Redesigning a minibinder against a predicted transcriptional regulator

The target was a predicted transcriptional regulator, or possibly one domain of it.

Target sequence: MSQIDYSAIGERLRAYRIGRQLSANQIAKQLGISRAAVYRLERGIVVKLDTLDRLAHLLKVPINSLLGSETEYFDNALGYFERMHQLEAKSTKVVSYFDPFSYLLTSDQYFDYFLKMLEEARPQHFPAEAQVIQKKTLDILYRRKETFTKINFEINSIVSIRQIERFLHIGLVGRLDLPASTRMERALQARREVEHLICQIEQNPHFNIYLVDELLPNLTFQIFYQPTASYVAVSPYRLGELPNIHCGIASVTSSTEAVDMHKHMANELIARSVSGEEARQQILRLLAKL

Starting binder sequence: SEDEKDAKKILKKMRKTLKEIEKLAKEFKKNPKSEQGKADAAEIRRLTMELYDYSYILEDYKDAKKLVKKHKKVMKKVYKAANQ

Every structure described here, and every gain or loss in binding, was computed rather than measured.

The first variant was I10L/K72R. Binder I10, in helix 1, lay against target R35, and binder K72, in helix 3, against target Y142. The variant was predicted to bind far more tightly than the starting design and became the template, the design on which further replacements were made. L10 reached target Y39 as well as R35, while R72 kept Y142 and formed a salt bridge with target D139, despite the like charge of target R143 nearby. Binder D6 also gained a hydrogen bond to target S34. Broader packing and the new charge pair may both have helped, but their effects could not be separated.

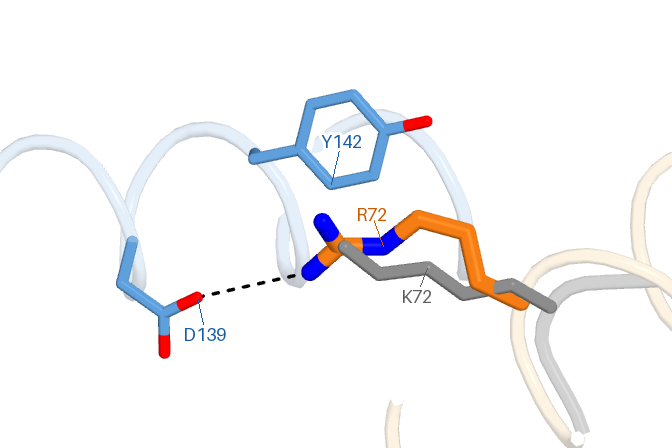
K72R beside target D139 and Y142, with the old side chain in gray, the new one in orange and target residues in blue. Dashes in these pictures mark polar contacts in a single prediction; the text counts only contacts that most of the models share.

E59K reversed the charge of a binder loop residue that only grazed target S23 and K136. It produced much weaker predicted binding, and the template was kept. The variant could not be placed reliably on the target. Such faint contacts hardly explained so large a loss, although repulsion between the new lysine and K136 was plausible.

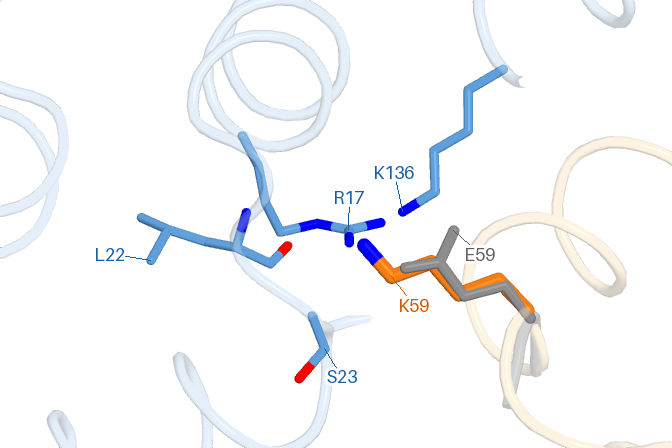
E59K laid onto the template's pose, with target R17, L22, S23 and K136.

R45Q/Y52L altered binder helix 2, where R45 rested on target I151 and Y52 on target H85 and R143. By prediction, the pair left the binder holding the target far less tightly, and it was discarded. No dependable complex emerged. A positive charge and an aromatic ring had been removed together, so this variant alone could not show which mattered.

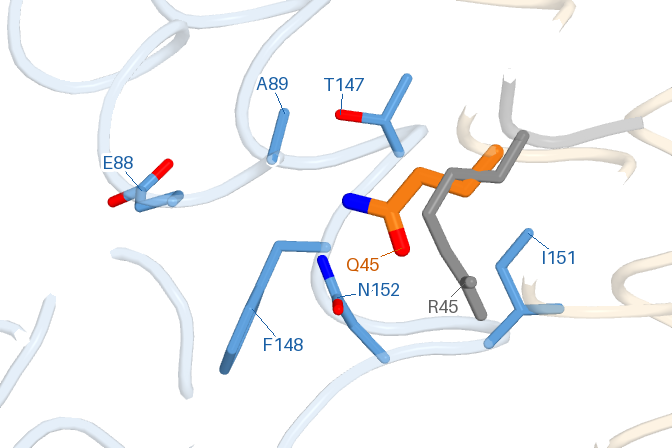
R45Q among target E88, A89, T147, F148, I151 and N152.

In Y54R/K76R, the helix 2 tyrosine had packed against and hydrogen-bonded to target Y39, while the helix 3 lysine had just brushed target Y142. The computed interface was far worse than the template's, and neither replacement was kept. R54 preserved both kinds of contact with Y39 and R76 gained a hydrogen bond to Y142, although binder D6 lost touch with target A36. These contacts did not account for the decline. Extra positive charge at position 54 may have been unwelcome on an arginine-rich target surface.

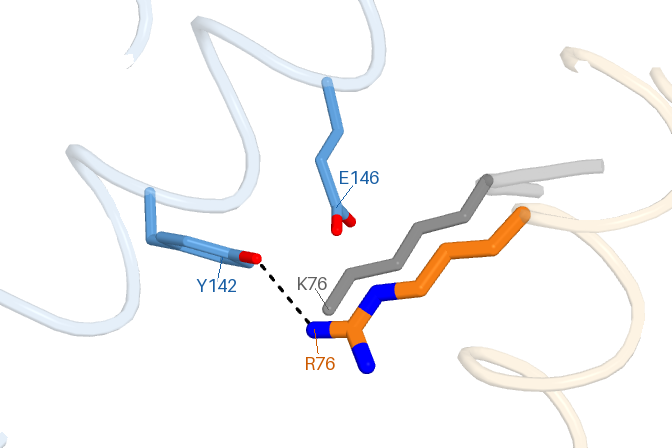
K76R with target Y142 and E146.

Y52L was then made alone, replacing the binder ring that lay against target H85 and R143. This variant was predicted to bind much less tightly than the template and was set aside, having no well-defined bound position. Y52L was therefore enough to cause a large loss without R45Q, whose own effect remained unknown. A short, branched leucine probably could not reproduce the flat face and polar tip of tyrosine.

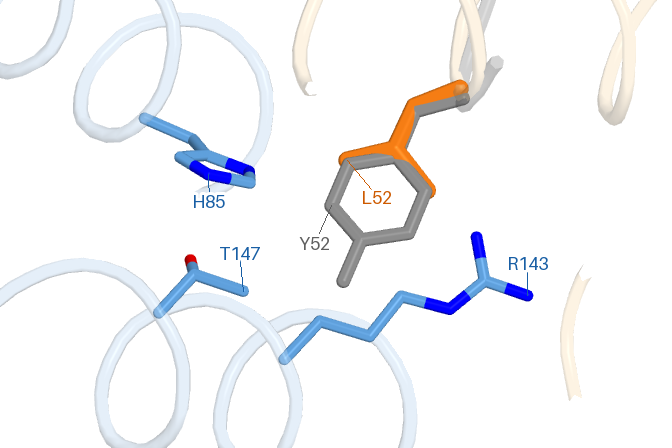
Y52L with target H85, R143 and T147.

Y52R exchanged the same tyrosine, beside target H85 and R143, for a long, positively charged side chain. The modelled result was far weaker binding, so the template stood. There was again no reliable structure to inspect. Arginine would be expected to give up the ring's fit and bring a like charge close to R143.

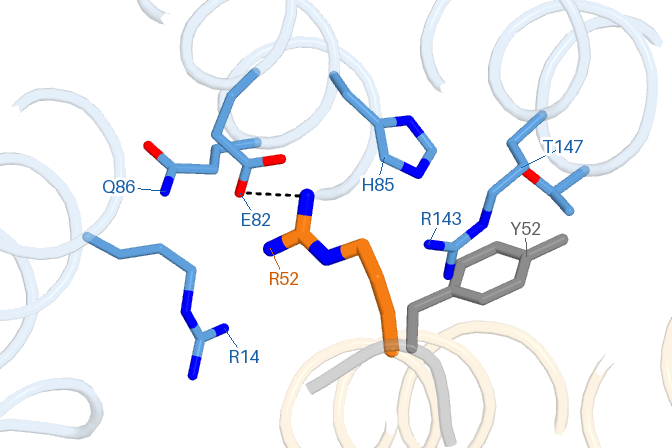
Y52R surrounded by target R14, E82, H85, Q86, R143 and T147.

Y56D/N83S changed binder Y56 in helix 2, which touched target R14, I18, E82 and I140 and hydrogen-bonded to E82, and binder N83 in helix 3, which had no lasting target contact. The replacements were expected to leave the binder far more loosely attached and were dropped. D56 formed a salt bridge with target R17 but sat near the like charge of target E42. Contacts were gained and lost elsewhere, the losses including the hydrogen bond from binder S55 to target R143. Removal of the large aromatic side chain was the likelier cause, though it was not tested alone.

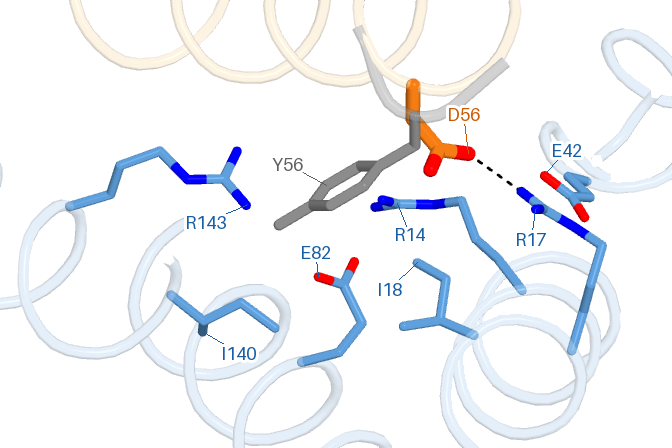
Y56D amid target R14, R17, I18, E42, E82, I140 and R143.

L10I/M75E restored isoleucine where binder L10 met target R35 and Y39, and put an acid in place of helix 3 residue M75, which made no consistent target contact. The predicted interface fell far short of the template's, and the variant was not retained. Its position on the target was uncertain. Lost packing on Y39, an unfavorable charge at position 75, or both could have been responsible.

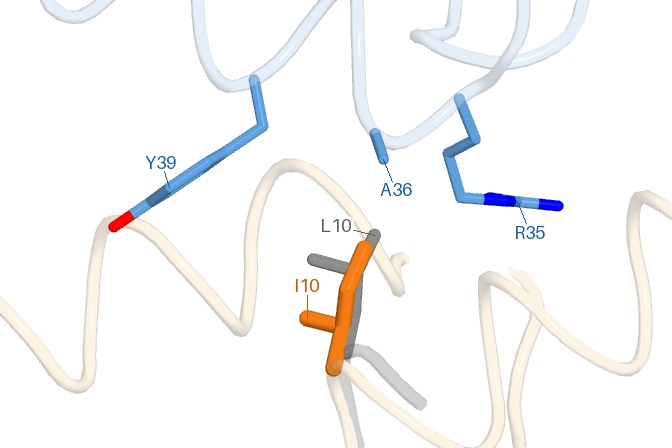
L10I with target R35, A36 and Y39.

D53E lengthened an acidic side chain in binder helix 2 that formed salt bridges with target R14 and R43. The variant was predicted to bind more tightly and became the new template. E53 kept both salt bridges and also packed against R14. The extra methylene group apparently added contact surface while preserving the charge that suited these arginines.

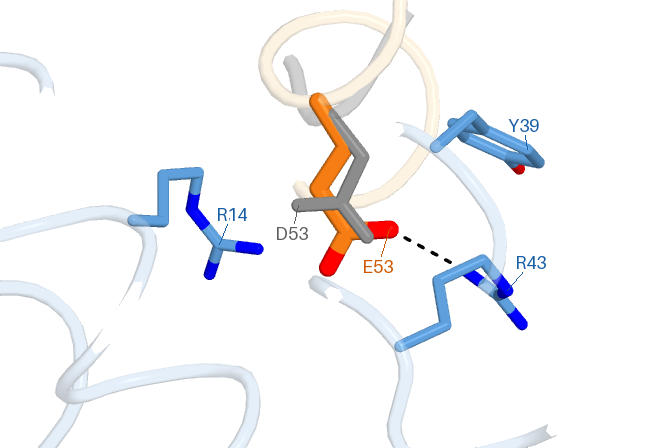
D53E with target R14, Y39 and R43.

S55D/I57E added acids to the same helix. Binder S55 had hydrogen-bonded to target R143, while I57 had nestled among target A24, R35, V38 and Y39, with a backbone hydrogen bond to R35. The pair produced weaker computed binding and was not carried forward. D55 formed a salt bridge with R143 and E57 with target R43, but the binder shifted. Position 57 kept its backbone bond yet packed only against Y39, binder L10 left R35 and Y39, and binder D3 lost its salt bridge with R35. The new charge pairs seemingly did not repay the lost nonpolar packing.

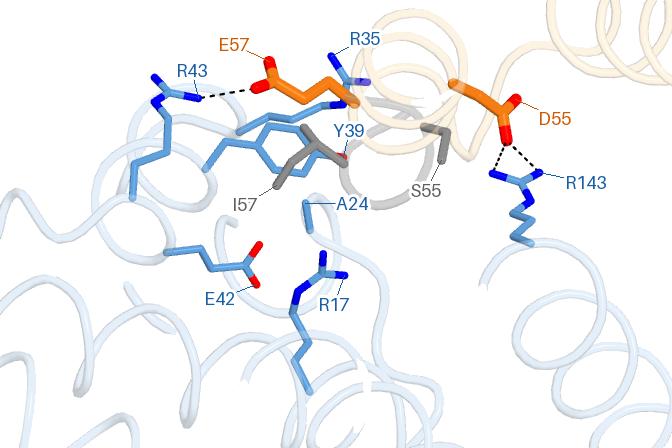
S55D/I57E with target R17, A24, R35, Y39, E42, R43 and R143.

Y52P replaced the helix 2 tyrosine, which in this template hydrogen-bonded to target E146 besides lying against H85 and R143. In the prediction, it left the binder with a much weaker hold, and the template was unchanged. No trustworthy bound arrangement was found. Proline offers neither an aromatic face nor a hydroxyl, and its lack of a backbone amide hydrogen may also have disturbed the helix.

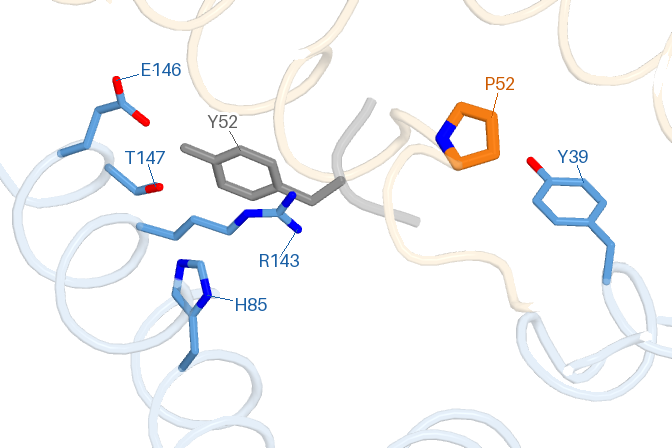
Y52P laid onto the template's pose, with target Y39, H85, R143, E146 and T147.

Y54F/Y79H replaced binder Y54, with its packing and hydrogen bond to target Y39, and helix 3 residue Y79, which touched target D108 and T149 and hydrogen-bonded to D108. The modelled interface was better than the template's, and this variant took its place. F54 still lay against Y39, suggesting that the hydroxyl was dispensable. H79 kept T149 and traded D108 for a hydrogen bond to the backbone of target E146, while binder Y56 lost contact with target R14. The smaller histidine may have fitted its site better, but either replacement could have supplied the gain.

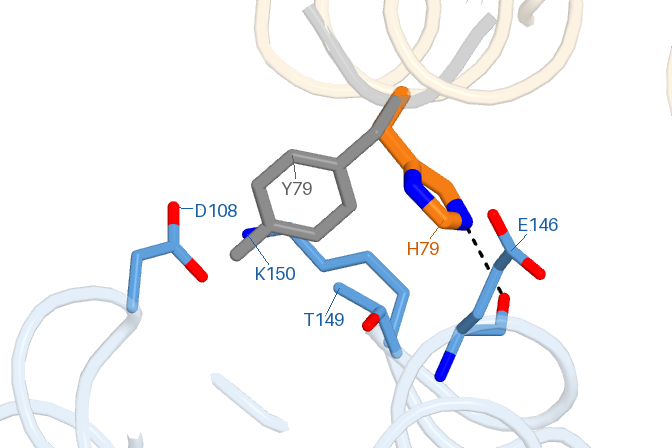
Y79H with target D108, E146, T149 and K150.

E59K was tried again on this template, where binder E59 now formed a salt bridge with target K136. The variant was predicted to bind far less tightly and was rejected. As before, it had no reliable placement. The same outcome on two templates supported the inference that a positive charge was poorly tolerated opposite K136.

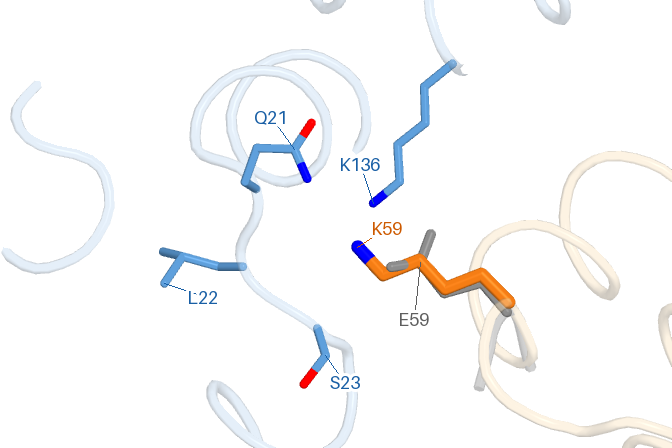
E59K laid onto the template's pose, with target Q21, L22, S23 and K136.

Y52F/R72W removed the hydroxyl of binder Y52, which touched target H85 and R143 and hydrogen-bonded to E146. It also replaced binder R72, which rested on target Y142 and formed salt bridges with D139 and E146. The result was far weaker predicted binding, and the template was retained. The complex could not be modelled with confidence. Phenylalanine cannot make that hydrogen bond, nor tryptophan those salt bridges, so either loss might have been decisive.

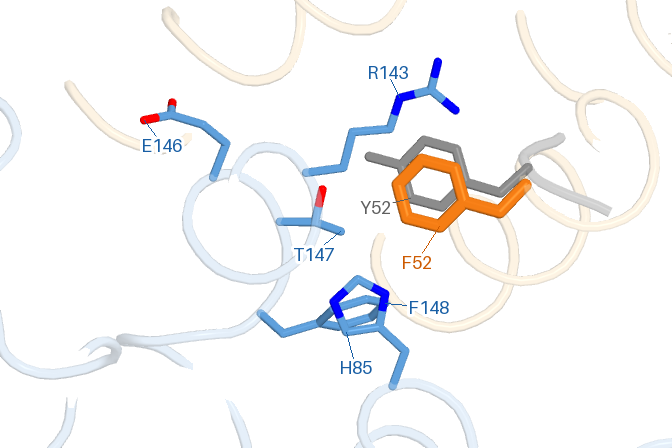
Y52F with target H85, R143, E146, T147 and F148.

The best design overall thus carried I10L/D53E/Y54F/K72R/Y79H. Its interface was modelled with confidence, and its predicted binding was far better than that of the starting design.

Final binder sequence: SEDEKDAKKLLKKMRKTLKEIEKLAKEFKKNPKSEQGKADAAEIRRLTMELYEFSYILEDYKDAKKLVKKHRKVMKKVHKAANQ

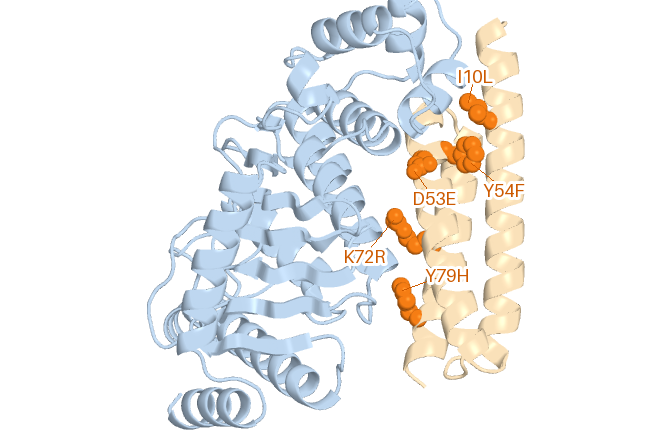
The final complex, with the target in pale blue, the binder in pale orange and side chains that differ from the start as orange spheres.

The predictions favored a binder that met the target's basic residues with acids: E53 against R14 and R43, E59 against K136, and D3 and D60 against R35. Helix 2 carried much of the interface, with tyrosine preferred at position 52 against target H85 and R143, tyrosine at 56 against I18 and E82, and serine at 55 bonding to R143. Nonpolar binder residues L10, F54 and I57 covered the patch around target R35 and Y39. On helix 3, the favored design paired R72 with target D139 and E146, and H79 with the E146 backbone. The clearest things to avoid were lysine at binder position 59 and leucine, arginine or proline at 52. Paired replacements also argued, less directly, against arginine at 54 and against trading the packing of Y56 or I57 for an acid, even where a new salt bridge formed.